Mutating a helical minibinder against a ChrR-like cupin

The target is a ChrR-like cupin domain-containing protein from a Planctomycetota bacterium. Its binding site is a largely hydrophobic face of beta strands, bordered by loops and a short helix, with a patch of polar and charged residues to one side.

Target sequence: MFQPIDLSTRKLSGLAVGDTEALPWRGTIVDGVAWLPLASDESVAVEDSSGMGGRRAGGAVLIRMAPGRGYPAHRHLGAEDVLVLQGGYVDEWGEHLQGEFVRYPPDSHHAPTATGDGDEPEGPSNPACILFSSIAGGIELLGRSTD

Starting binder, 94 residues: MEEKRLEELLKKLEKAKKKFKERVESGDIDIEELLKMLKELFQLWLEAVEAYDKLPSYLSEAIKELIYKIMKVRAEIAIAFFKAYEKEKKKKKQ

Modelled complex:
């Protein structure tokens, strides 16, 4: 059963982290999507080409999606909490904007797509979506052709 | 008993926030210590998630607030970690 929890309107006040765009982003196989995985108990092993996903370990990740770009459809094996640091994304349950906190229960799935215009340059009026995501278990990538 | 569990989690969070603030203010950022804080806060986050799933519903809003606060601190520490990591990597690259 999927019931996202929206704690919207909370801004990340005092987040004095400077320019998150300058972080050492690592590209992924998905054009326009980059990440910085953190191993909390083990390495985050979200592979774009993997259909197997981890089942025991979760982790945290910073994700950067260029405007209009999306992360592949995936199923959460445990709870996922997402904090939107910059820009926003849209999934099956709506639009989630900077400062919002979203909780996805176990067995939920979604395919998040960054807001903005993929045909326009990035900038203050067309920012990338930057997320901090924490997953209690791994994820399982799903095919995008059916959804 | 259940309220005491929530209080214990909140105290752990406040200790972690204080430690992080002191490290930042000292200007002596230790990458290994930031990683240790992130591991500890991941475990704290797991405990809060479990509490949300298992504790009585009248505590649900308080536990969601705790989870949000844990996530905020984790994001701040993660960003600090990657900035420090990149800075050290550049110096070793010479």
């Amino acid at each position: 059963m999927f019931q996202p929890i929206d704690l919207s309107t909370r801004k990340l006040s005092g987040l004095a982290v400077g320019d998150t765009e300058a972080l050492p982003w690592r590209g992924t196989i998905v054009d326009g999507v980059a990440w910085l995985p953190l191993a909390s108990d083990e390495s985050v092993a979200v592979e774009d080409s993997s259909g197997m996903g981890g089942r025991r370990a979760g982790g945290a990740v910073l994700i950067r999606m260029a405007p209009g770009r999306g992360y592949p459809a995936h199923r959460h094996l445990g709870a996922e909490d997402v904090l939107v640091l910059q820009g926003g994304y849209v999934d099956e349950w709506g639009e989630h904007l900077q400062g919002e906190f979203v909780r996805y229960p176990p067995d939920s799935h979604h395919a998040p797509t960054a807001t903005g215009d993929g045909d326009e340059p990035e900038g203050p009026s067309n920012p990338a979506c930057i997320l901090f995501s924490s997953i209690a278990g791994g994820i399982e990538l799903l095919g995008r052709s059916t959804d | 008993m259940e309220e005491k569990r929530l209080e214990e989690l909140l105290k752990k969070l406040e200790k972690a926030k204080k430690k992080f603030k002191e490290r930042v203010e000292s200007g002596d950022i230790d990458i290994e210590e930031l990683l240790k804080m992130l591991k500890e806060l991941f475990q704290l986050w797991l405990e809060a998630v479990e509490a949300y799933d298992k504790l009585p519903s009248y505590l649900s809003e308080a536990i969601k607030e705790l989870i949000y606060k844990i996530m905020k601190v984790r994001a701040e520490i993660a960003i600090a970690f990657f900035k420090a990591y990149e800075k050290e990597k550049k110096k070793k690259k010479q």

The binder engages this site through its second and third helices. On helix 2, W45 hydrogen-bonds to target D81 and D53 pairs with target R103. Helix 3 lays Y68, M71, I79 and F82 across the hydrophobic face. All structures and binding outcomes here are computed, and none has been measured. Each mutant is built on and compared with the working design, the best so far.

The first mutant is Y52->F + R74->I + F82->I. Binder Y52 grazes target I5 and R103, R74 contacts target F132 and hydrogen-bonds to S134, and F82 rests on target P24, L36, L38 and L62. The mutant underperforms badly in silico. It adopts a different pose, with F52 on target F101 and I82 on target T20, L23 and L62. I74 keeps target F132 but cannot make the hydrogen bond, one plausible cost.

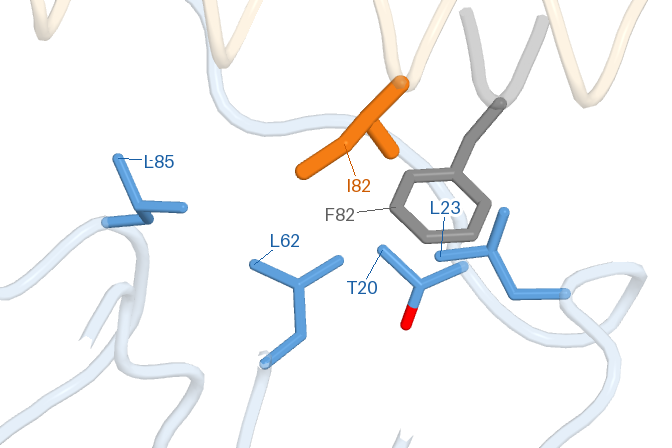
F82->I near target T20, L23 and L62, with the old binder overlaid on the new pose (old side chain gray, new orange, target blue). In every panel, a dashed line is a polar contact in that particular model; the text follows the consensus of the predictions, so the two can differ.

In Q43->N + R74->F + A75->W + E76->V, the original R74 and A75 both touch target F132, E76 brushes target L15, and Q43 has no stable partner. The set is predicted to be strongly deleterious. The pose again differs, with W75 against target L12, L15 and L85, and F74 against target L83 and F132. The added bulk may displace helix 3, and the bond to target S134 is gone.

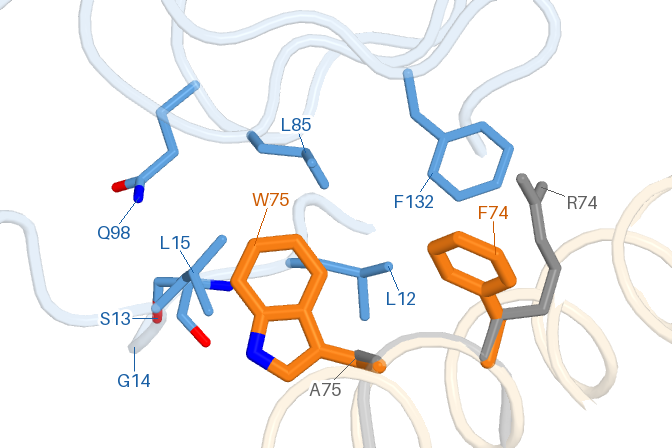
A75->W + R74->F near target L12, L15, L85 and F132, with the old binder overlaid on the new pose.

A78->F + I79->P + F81->H + F82->Y alters a stretch of helix 3 that covers target T20, L23, P24, L36, L38 and L62. This mutant is predicted to bind far more weakly. No reliable pose emerges, so contacts cannot explain the result, although a mid-helix proline could disrupt the backbone.

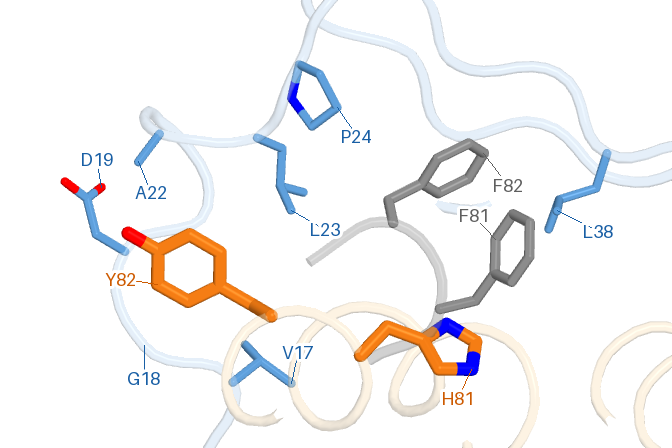
F82->Y + F81->H, placed on the earlier pose, near target L23, P24 and L38.

L46->A + K64->R + I79->M replaces binder residues that touch target A136, L7 and the T20/L23 pair, respectively. It underperforms in silico. M79 reaches target V17, L23 and L62, but A46 loses its contact and R64 only skims target F101, so reduced packing at those two positions may be responsible.

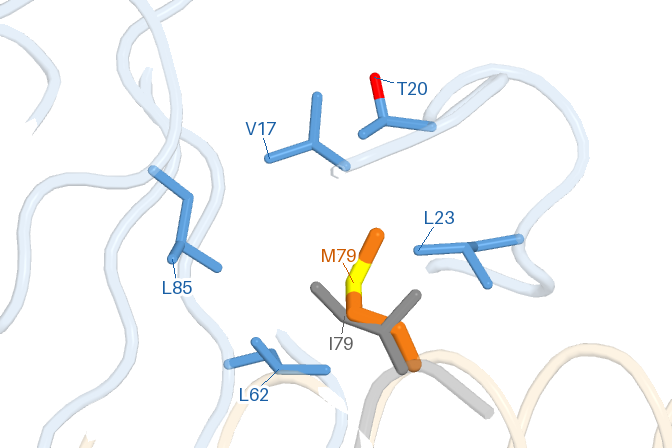
I79->M among target V17, T20, L23 and L62.

In K39->Q + W45->Y + R74->Q, binder K39 starts without a lasting contact, W45 bonds to target D81 and lies along S134 to A136, and R74 bonds to target S134. The mutant outperforms the start in silico and becomes the working design. Y45 and Q74 preserve those hydrogen bonds, while Y45 adds one to the backbone of target S134 and Q39 one to that of target S40. The pose shifts, bringing binder F42 onto target A39 and A60 and drawing Y68 off target L12 and L83. The new backbone bonds probably anchor helix 2, though no single mutation can be credited.

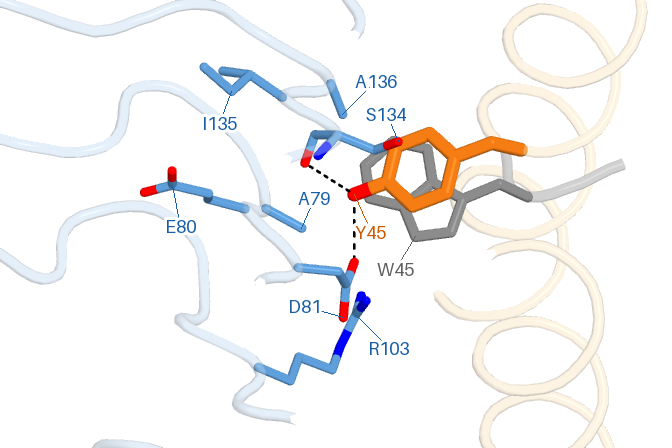
W45->Y beside target D81, S134 and A136.

Y45->R + K64->Y + Y68->V + Y85->I changes that tyrosine and three helix 3 residues. In the current pose, K64 pairs with target D6, Y68 touches target R10 and F101, and Y85 covers target L23 and P24. Predicted binding is much weaker. R45 forms a salt bridge with target D81 and bonds to S134, and Y64 and V68 both meet target F101. However, the pose shifts, I85 disengages and Q39 loses its backbone bond. Charge pairing apparently does not repay these losses.

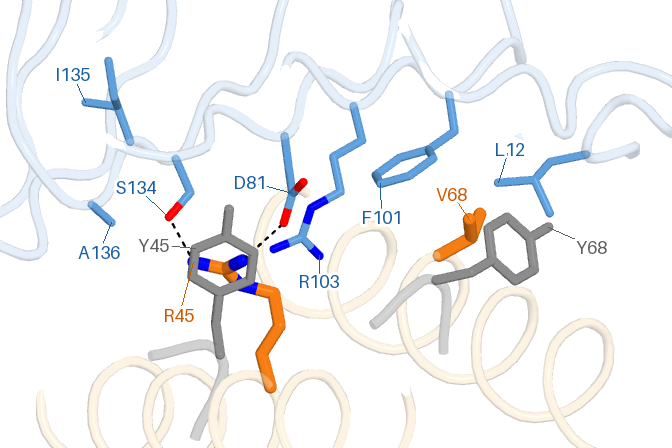
Y45->R + Y68->V with target L12, D81, F101 and S134.

Y45->F + Q74->R + K89->E changes both binder residues bonded to target S134, plus a lysine resting on target A22. The combination is predicted to be highly deleterious. F45 touches target D81 without either hydrogen bond, E89 makes no steady contact, and the shifted pose breaks the Q39 backbone bond. Because R74 still bonds to target S134, the missing tyrosine hydroxyl is a likely contributor.

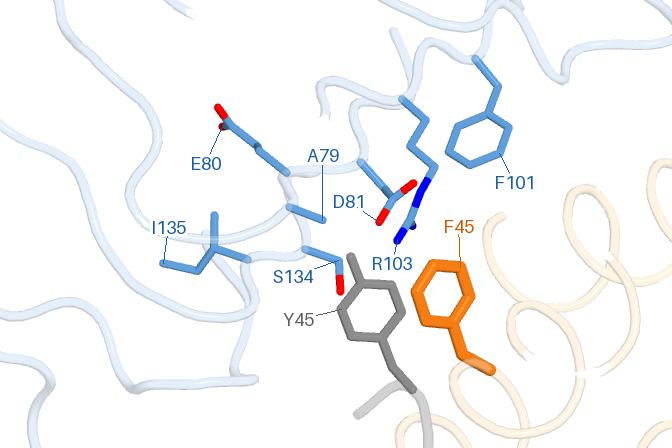
Y45->F near target D81, R103 and S134.

In Q39->N + Y52->E + M71->V, binder Q39 initially bonds to target S40, Y52 lightly contacts target R103, and M71 spans target D81, V82, F101, F132 and S134. The result is neutral in silico and is not carried forward. N39 keeps the backbone bond, and V71 retains target D81, F101 and F132. E52 gains a salt bridge to target R103, perhaps offset by the loss of that between K64 and target D6.

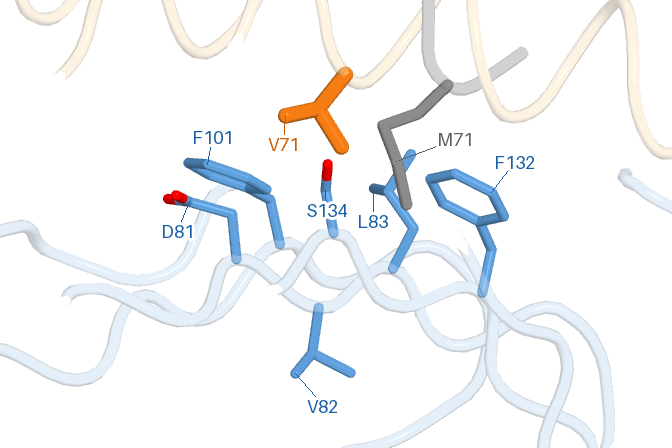
M71->V facing target D81, F101 and F132.

Q39->Y + Y45->T + K89->Y replaces the two helix 2 residues that bond to the target backbone, and the lysine on target A22. It underperforms by a wide margin in silico. The binder cannot be placed with confidence, leaving the cause uncertain, but threonine is probably too short to bridge target D81 and S134.

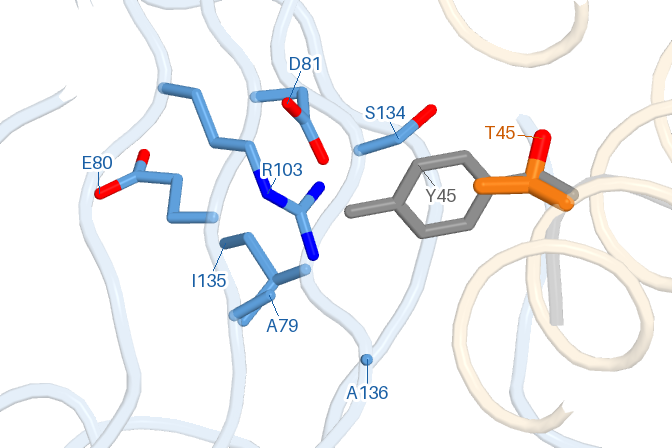
Y45->T, placed on the earlier pose, near target D81 and S134.

L46->Y + A78->S + I79->L + F82->M varies the hydrophobic contacts. The first three residues touch target A136, F132 and L15, respectively, and F82 sits among target V17, T20, L23 and L62. Predicted binding is about unchanged, and the working design stays. Y46 and S78 keep the same partners, L79 moves to target V17, and M82 holds L62, suggesting that this packing is adaptable.

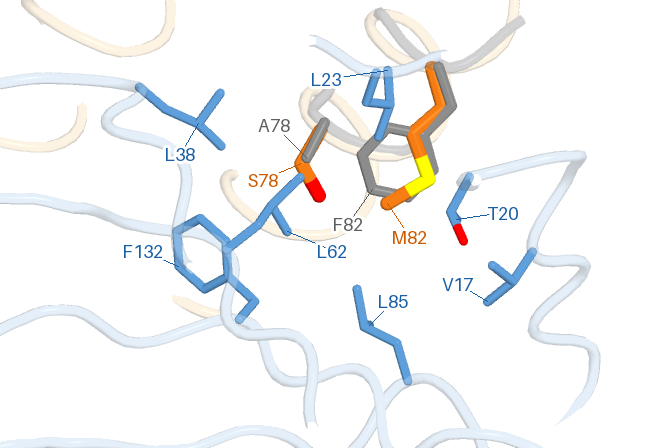
F82->M + A78->S with target V17, L23, L62 and F132.

F42->N + M71->V + K72->A shrinks three side chains. F42 contacts target A39 to D41, G59, A60, S134 and I135, M71 lies on the strands, and K72 touches target L12. The mutant is predicted to be neutral and is not retained. N42 keeps only target G59, V71 keeps F101 and F132, and A72 scarcely reaches L12. New packing of binder Y45 on target I135 and A75 on target F132 may compensate, but the contacts do not fully explain this tolerance.

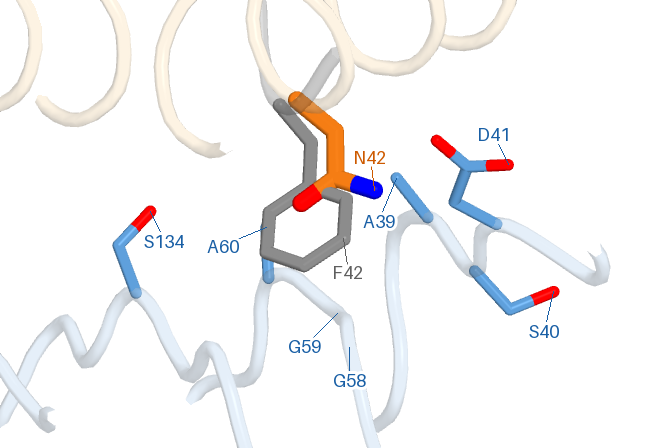
F42->N near target S40, G59 and A60.

In Q74->H + E86->K + K89->L, binder Q74 starts bonded to target S134, E86 sits near the like-charged target D19, and K89 touches target A22. The mutant is predicted to bind much more weakly. K86 removes the repulsion and L89 keeps its contact, but H74 meets target F132 without bonding to S134. The Q39 backbone bond and K64 salt bridge also vanish, so lost polar contacts probably dominate.

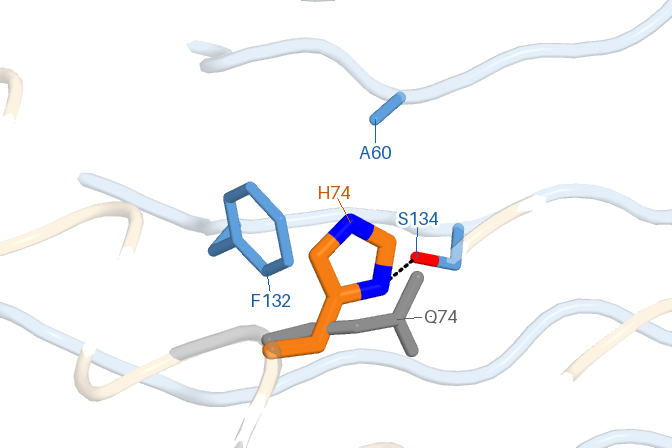
Q74->H near target A60, F132 and S134, with the old binder overlaid on the new pose.

Y45->N + E65->D + Q74->M alters the binder's hydrogen-bond partners for target D81 and S134, and its salt bridge to target R10. It is predicted to be deleterious. D65 keeps the bridge and N45 bonds to target S134, but N45 no longer reaches D81 and M74 offers only packing against F132. The thinner hydrogen-bond network is the likely cause.

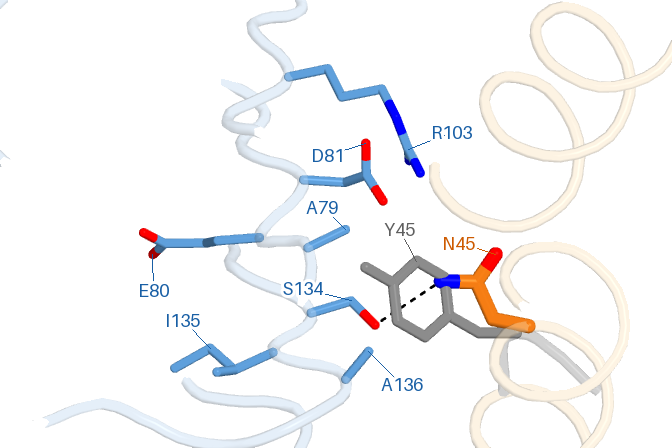
Y45->N near target D81, S134 and A136.

A78->L + F81->Y + K89->R changes helix 3 residues lying on target F132, the L23/L38 pair and A22, respectively. It performs about as well in silico as the working design, which is kept. L78 extends to target L38 and L62, and R89 stays on A22. Binder Y81 and L35 lose target L38, so gains and losses may cancel.

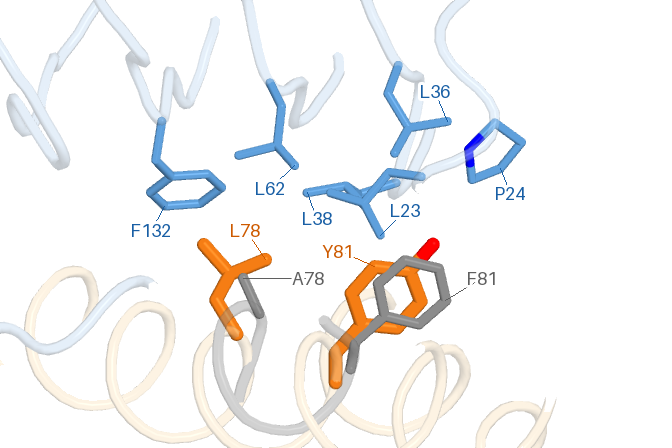
F81->Y + A78->L among target L23, L38, L62 and F132.

In F42->Y + M71->V + F82->M + E86->P, binder F42 initially packs beside target G59 and I135, M71 and F82 cover the hydrophobic face, and E86 lies near target D19. This mutant is predicted to bind more tightly and becomes the working design. Y42 keeps most of the ring contacts and adds hydrogen bonds to the backbone of target G59 and I135. V71 and M82 stay on the hydrophobic face, P86 touches target A22, and K64 loses its salt bridge. Since M71->V and F82->M also occur in neutral mutants, the new hydroxyl and relief of charge repulsion are the likelier sources of the gain, though neither is isolated.

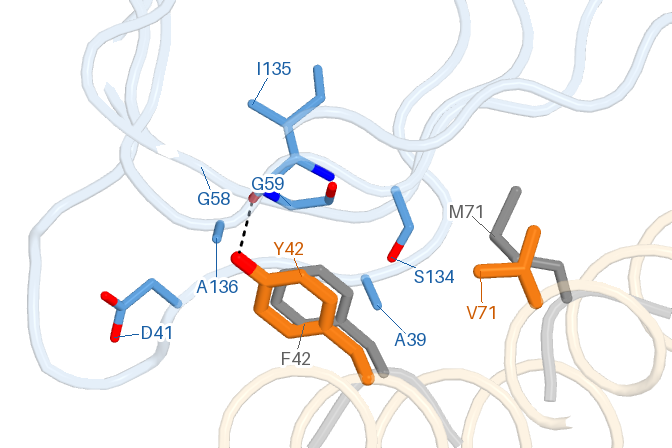
F42->Y + M71->V with target D41, G59, S134 and I135.

This is the best design overall. It outperforms the start in silico, has a confidently predicted interface, and carries K39->Q + F42->Y + W45->Y + M71->V + R74->Q + F82->M + E86->P.

Final sequence: MEEKRLEELLKKLEKAKKKFKERVESGDIDIEELLKMLQELYQLYLEAVEAYDKLPSYLSEAIKELIYKIVKVQAEIAIAFMKAYPKEKKKKKQ

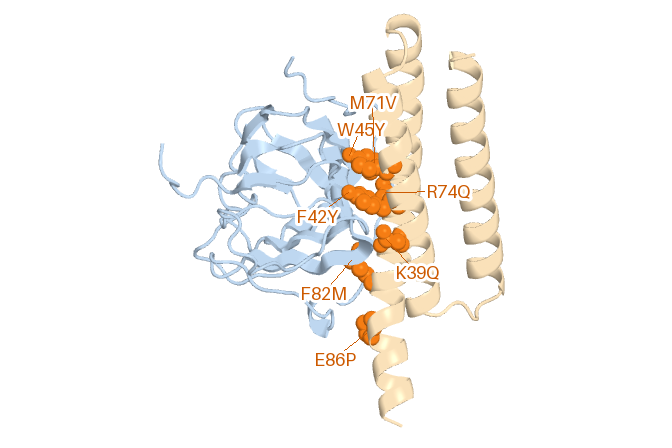
The final complex, with the target pale blue, the binder pale orange and side chains that differ from the start as orange spheres.

The predictions favor a binder that combines hydrophobic coverage with well-placed hydrogen bonds. On helix 2, they favor an amide at 39 for the target S40 backbone, tyrosine at 42 for the target G59 and I135 backbone, and tyrosine at 45 to bridge target D81 and S134. On helix 3, they favor a long polar residue such as glutamine at 74 to bond to target S134, with mostly hydrophobic side chains at 68, 71, 79, 81, 82 and 85 covering the face from target F101 to L23. Binder positions 71, 78 and 82 tolerate some change in size. Although the evidence comes from combined mutations, the predictions disfavor replacing Y45, losing the hydrogen bond at 74, crowding 74 and 75 with aromatic rings, and placing proline in the middle of helix 3.